Target, a SnoaL-like protein from Bacillales: MYSYIHWHAFFKANTEDNVRKLLAKFEDVCETKVTQSVFERYWKDSSLYDVGFSTPLNKDEITEAVFSTLVISHKLAYTWEVTGPSISESGIWQFRGLTTNTKVTGIEWIQFRLETDS

Starting design, a 70-residue minibinder: MPKLFRFESSDAELEWLISHAEKVSRKMSLRRQVRFLKDAAETFGQAEGVPPEIIRRAEEAYKRALERAN

Predicted complex (target, then binder):
């Protein structure tokens, strides 16, 4: 079961309010809802926030999860580098994507990954 | 140049993905099968790193779903 897509990003933002505005723009562009957002100013570059959040997926099968994730990610960016899906020795599927160019100014680096529920 | 995805996945991973996409789709309503397989075929057809034979298989799976829906 894959209830969520997990996102990790660096947002170009000066304040927490700007981070919240960028998350709202992400929601609008991707036509989804952001949940479980956590962010803090990035210690290596104060022009950035280190942002983590999730969006609903609700798929039972890895194949459905993969293609649904790709459909959603395409709303955000045209070019993604994608790895997997592959299964680990422990039987856990891995699927990840990365882009450094999105349709939302200020979201300059973002990664998605699929994780099974647990 | 508008490539949607660059798959760094192995050919075996991509072959597995499309062969199982059609299999998994059989559990869906015909309407959902068509939408799901259309999305898969478009994704692969507009991507880098997907062998042409795999793209063709994805397109054929979509066409079969359209035929079942008619």
């Amino acid at each position: 079961m894959y209830s969520y897509i997990h996102w990790h990003a660096f947002f170009k933002a000066n304040t927490e309010d700007n981070v919240r505005k960028l998350l709202a723009k992400f929601e609008d562009v991707c036509e989804t809802k952001v949940t479980q957002s956590v962010f803090e100013r990035y210690w290596k570059d104060s022009s950035l926030y280190d942002v983590g959040f999730s969006t609903p997926l609700n798929k039972d099968e890895i194949t459905e999860a993969v293609f649904s994730t790709l459909v959603i990610s395409h709303k955000l960016a045209y070019t993604w580098e994608v790895t997997g899906p592959s299964i680990s020795e422990s039987g856990i599927w891995q699927f990840r994507g990365l882009t450094t160019n999105t349709k939302v100014t200020g979201i300059e680096w973002i990664q998605f990954r699929l994780e099974t529920d647990s | 140049m508008p490539k949607l995805f660059r798959f760094e996945s192995s050919d075996a991973e991509l072959e597995w993905l499309i062969s199982h996409a059609e299999k998994v789709s059989r559990k869906m309503s015909l309407r959902r099968q068509v939408r799901f397989l259309k999305d898969a075929a478009e994704t692969f057809g507009q991507a880098e790193g997907v062998p042409p034979e795999i793209i063709r298989r994805a397109e054929e799976a979509y066409k079969r779903a359209l035929e079942r829906a008619n």

The site has two parts. The target strand W80 to T83 pairs through its backbone with binder L4, R6 and E8. Beside it, a target helix presents T63, V66, F67, L70 and V71 to the binder's strand and first two helices, with acidic E61 and E64 near one end. All structures and binding effects here are computed, not measured. Each trial mutates the template, meaning the best binder so far.

Trial 1. In the event of F5I/V24R/A40P, affinity is predicted to fall sharply. In the template, F5 rests on target L70, W80 and V82, V24 on target E61, and A40 on target F67. The variant has no reliable placement, so its contacts are unknown. Proline may disrupt the second helix, though any of the three could contribute.

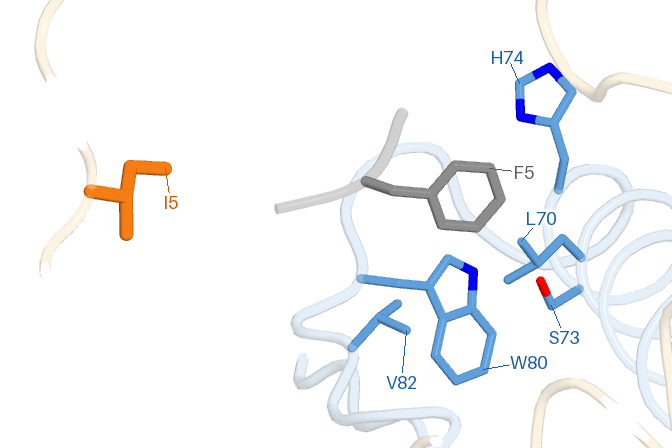
F5I overlaid on the template pose near target L70, W80 and V82, with the old side chain gray, the new one orange and target residues blue. The close-ups each come from a single predicted structure, whose polar contacts are dashed; the text goes by what most predictions agree on, which may be fewer bonds.

Trial 2. For F5V/H20N, the computed effect on binding is strongly unfavorable. Binder H20 only grazes target T63, so shrinking the well-packed F5 seems the likelier cause, but the complex is too uncertain to confirm this.

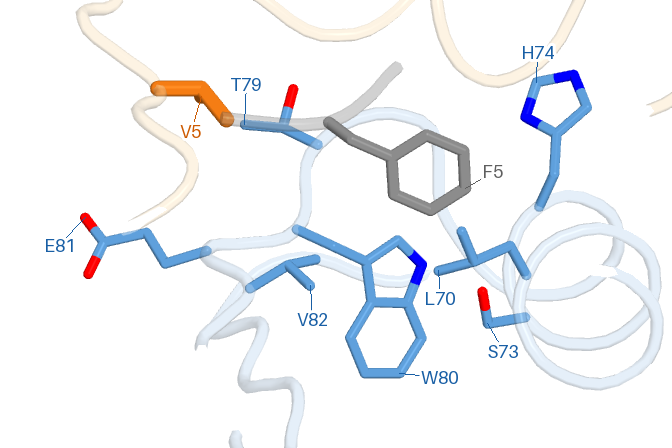
F5V overlaid on the template pose, with target L70, W80 and V82.

Trial 3. After L17F/A21W, the binder is expected to bind far more loosely. Binder L17 nestles among target T63, V66, F67 and P85, with A21 just reaching target T63 and F67. No dependable pose emerges, perhaps because two aromatic rings overcrowd this face of the first helix.

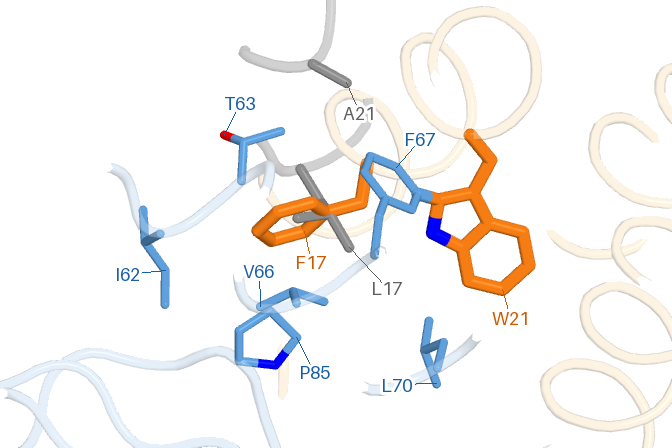
L17F/A21W with target T63, V66, F67 and P85.

Trial 4. As a result of R6L/F36D, much predicted affinity is lost, along with any clear binding mode. Leucine cannot keep R6's salt bridge to target E81. Aspartate replaces a ring lying against target T63, E64 and F67, plausibly putting negative charge beside both an acid and a hydrophobic surface.

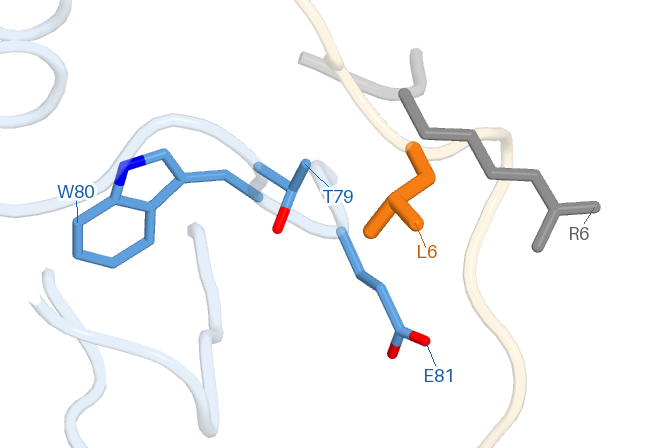
R6L with target T79, W80 and E81.

Trial 5. With F7Y/E8N/F44I, the modelled binder appears to bind about as tightly, and the template stays. N8 hydrogen bonds to target E81, where E8 faces a like charge, and I44 still meets target F67. Y7 keeps target V82 but loses L70, and binder R32 loses its salt bridge to target E64. Gains and losses may cancel.

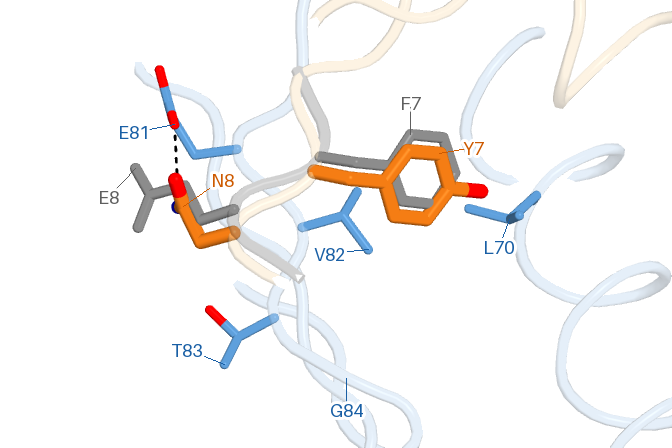
F7Y/E8N with target L70, E81 and V82.

Trial 6. When R6P/A40T enters the template, predicted binding declines steeply and the pose becomes uncertain. Binder R6 makes backbone hydrogen bonds with target W80 and V82, and proline lacks the amide hydrogen this pairing needs. Threonine may also crowd target F67, which A40 touches.

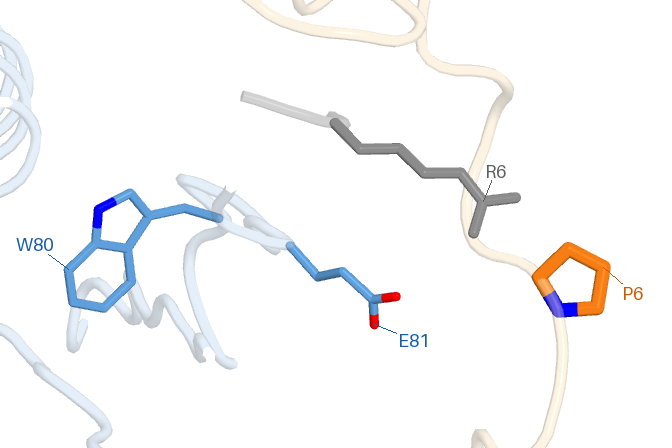
R6P overlaid on the template pose, with target W80 and E81.

Trial 7. Given K3I/F5M, affinity is expected to decrease. K3 hydrogen bonds to target T79 through backbone, a contact that may depend little on its side chain. Flexible methionine could fill the F5 site less well than a ring, although no trustworthy pose shows this.

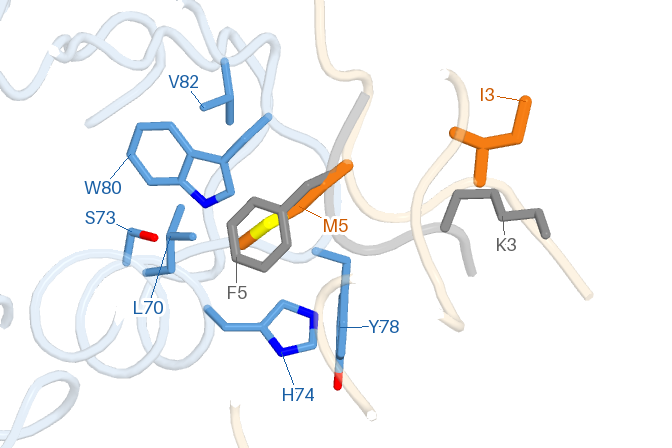
K3I/F5M with target L70, Y78, W80 and V82.

Trial 8. For L4Y/F5V/F44A, the predicted effect is very unfavorable. The template's L4 lies against target H74, and F44 against target F67. The variant cannot be placed reliably. Removing two phenylalanines probably strips hydrophobic packing from both parts of the site.

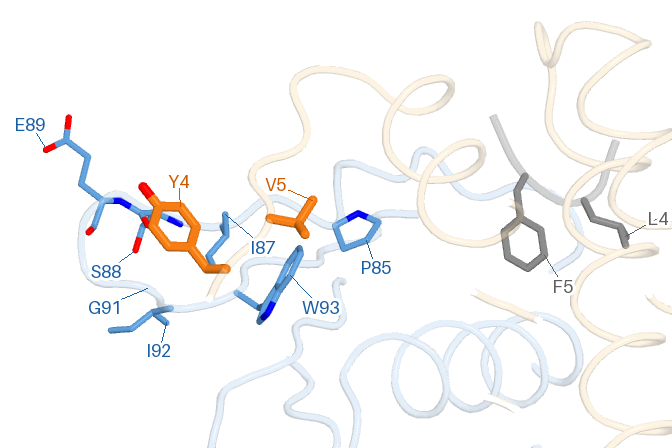
L4Y/F5V overlaid on the template pose, with target P85, I87 and W93.

Trial 9. After F5M/R6H, the binder is predicted to bind more loosely, in no well-defined pose. Histidine is shorter than arginine and mostly neutral, so it is probably a poorer partner for target E81. Both F5M variants lose less than those with F5I or F5V, hinting that an unbranched chain substitutes better, though the accompanying mutations differ.

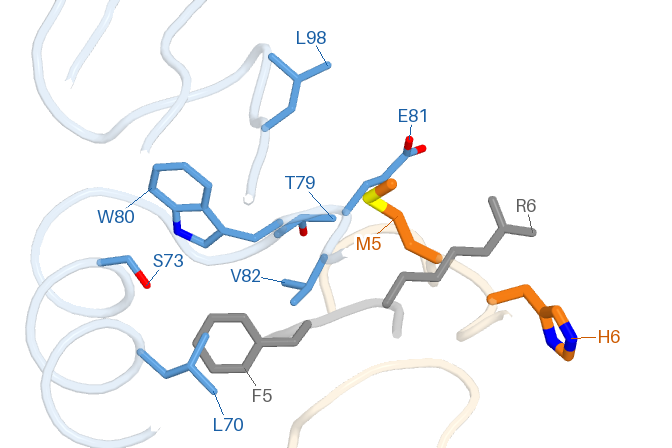
F5M/R6H overlaid on the template pose, with target L70, W80, E81 and V82.

Trial 10. As a result of E13R/F44Q, computed affinity drops heavily, and the new contacts are unresolved. In the template, E13 touches target S86 and F44 touches target F67. Polar glutamine may suit that ring less than the isoleucine tolerated in trial 5, but the charge reversal could also matter.

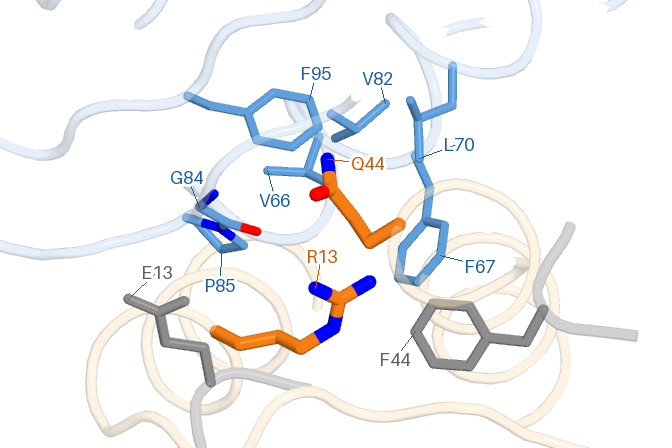
E13R/F44Q overlaid on the template pose, with target F67, L70 and P85.

Trial 11. With E8K/D39N, the modelled binder appears to bind much more tightly, and it becomes the template. K8 keeps the backbone bond to target V82, lies along target E81 and T83, and forms a salt bridge with E81. Turning repulsion into attraction is the likeliest explanation, although the two mutations are not separated. N39 only brushes target F67 and V71, where D39 rested on V71. Binder F5 also loses target V82, and F7 loses target L70.

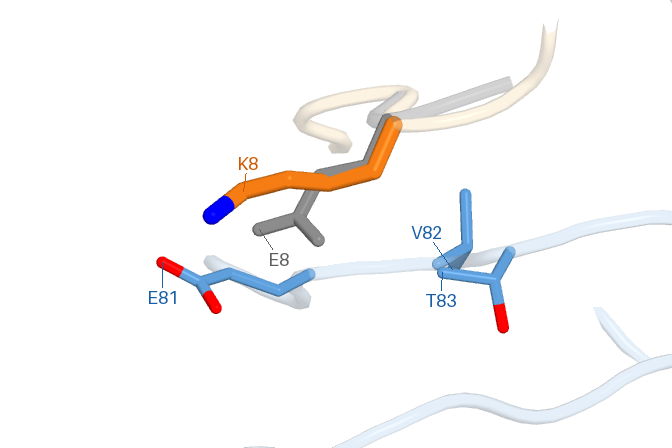
E8K with target E81, V82 and T83.

Trial 12. When P2K/L4V/K8E is introduced, predicted binding declines sharply. K2 gains a contact with target T79, while K3 loses its hydrogen bond there. V4 retains leucine's contacts with target H74 and W80. E8 again sets an acid beside target E81, which probably accounts for much of the loss.

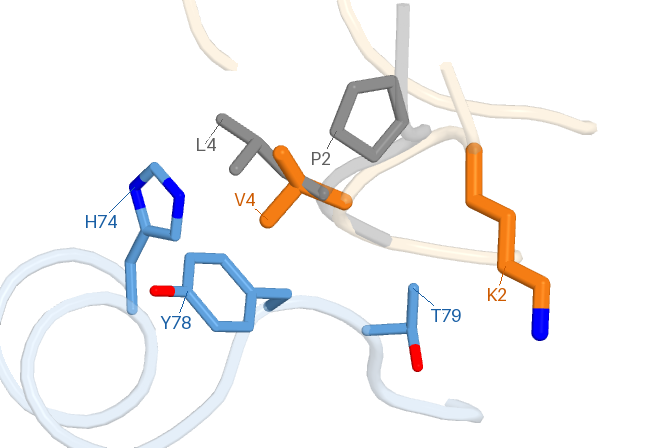
P2K/L4V with target H74, Y78 and T79.

Trial 13. In the event of L4V/K8E, affinity is expected to decrease greatly, so the loss does not require P2K. V4 again holds its contacts, and binder F5 and E13 regain target V82 and S86, respectively. This packing apparently cannot offset exchanging the salt bridge at position 8 for repulsion.

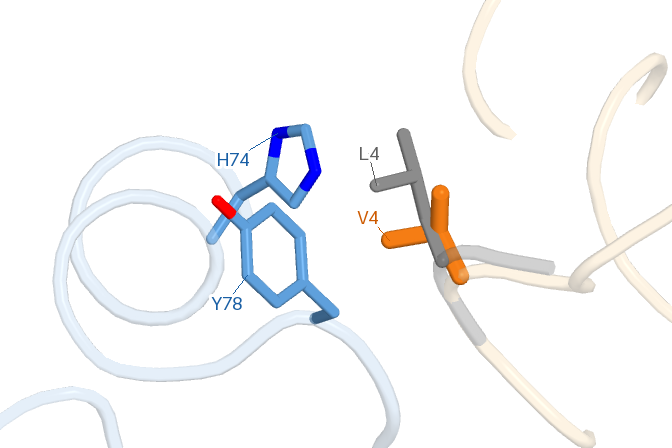
L4V with target H74 and Y78.

Trial 14. For L4V/K8E/H20R, the computed effect is strongly unfavorable, and no convincing complex results. Arginine in place of binder H20 fails to rescue the other two mutations, and its own effect cannot be read.

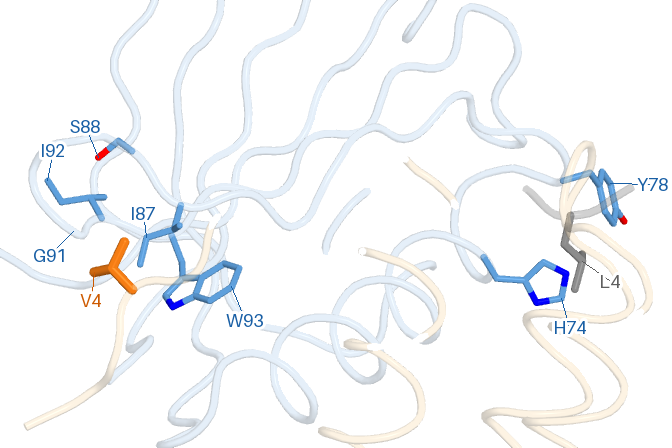
L4V overlaid on the template pose, with target H74, Y78 and W93.

Trial 15. After F7V/L17Y, the binder is predicted to bind far more loosely, with its position unresolved. Valine may leave a gap where F7 covers target V82, while tyrosine may be too bulky for the L17 site around target F67 and P85. Crowding would also fit L17F in trial 3.

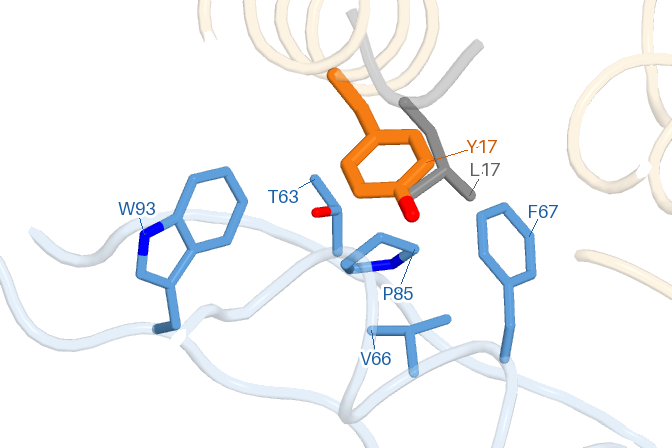
L17Y with target T63, V66, F67 and P85.

Trial 16. As a result of K8E/T43V, much of the predicted affinity is lost. V43 reaches target L70 as well as the F67 that threonine touches, and binder F5, F7 and N39 all gain packing. Yet E8 faces target E81 once more. With L4V absent here, the like charges are the common suspect.

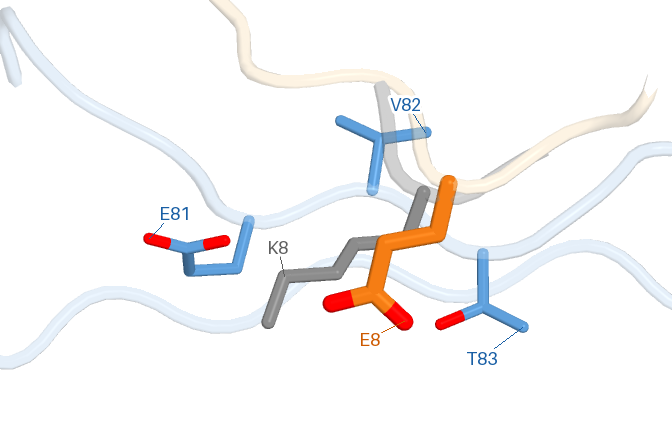
K8E with target E81, V82 and T83.

Trial 17. With L4V/L37W/T43V, the modelled binder appears to bind far more tightly, and all three are kept. V4 preserves the contacts with target H74 and W80. V43 swaps a hydroxyl for a methyl and spans target F67 and L70, plausibly a better match to that nonpolar patch. Neither L37 nor W37 touches the target consistently, so contacts do not explain any contribution there. Elsewhere, F7 regains target L70, H20 hydrogen bonds to target E61 and A21 meets target T63, while binder K3, L17 and K27 lose target T79, V66 and E61, respectively. No single mutation can take the credit.

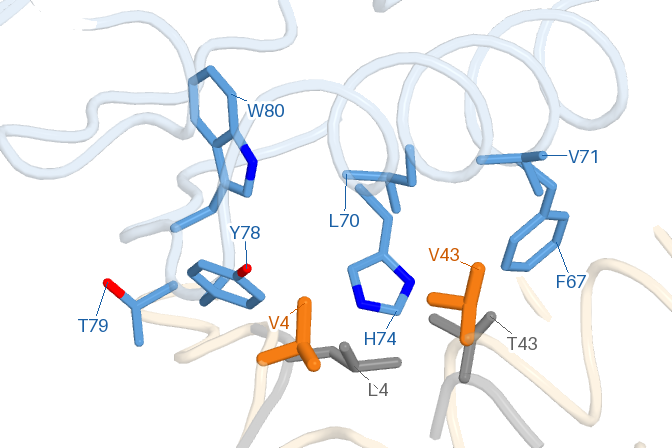
L4V/T43V with target F67, L70, H74 and W80.

The best design overall comes from trial 17 and carries L4V/E8K/L37W/D39N/T43V. It is predicted to bind far better than the start, with a confidently modelled interface.

Final design: MPKVFRFKSSDAELEWLISHAEKVSRKMSLRRQVRFWKNAAEVFGQAEGVPPEIIRRAEEAYKRALERAN

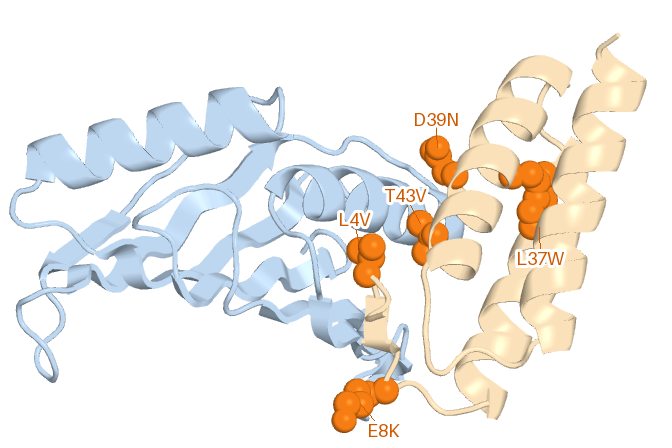
The final complex, with the target pale blue, the binder pale orange and side chains that differ from the start as orange spheres.

The predictions favor a binder that pairs its backbone with target W80 and V82 through positions 4, 6 and 8, and offers positive side chains to target E81, with arginine at 6 and especially lysine at 8. Leucine or valine serves at 4. The hydrophobic core of the interface uses phenylalanine at binder positions 5, 7 and 36, leucine at 17, small alanine at 40, valine at 43 and a sizeable nonpolar residue at 44, mostly gathered around target F67 and L70. At the edges, binder W16 covers target I62 and W93, while H20 and R32 meet the acidic target residues D60, E61 and E64.

The predictions most consistently disfavor glutamate at binder position 8. On the evidence of combined mutations, they also argue against proline in the paired strand or second helix, replacing F5, aromatic bulk at 17 and 21, an acid at 36, and small or polar residues at 44.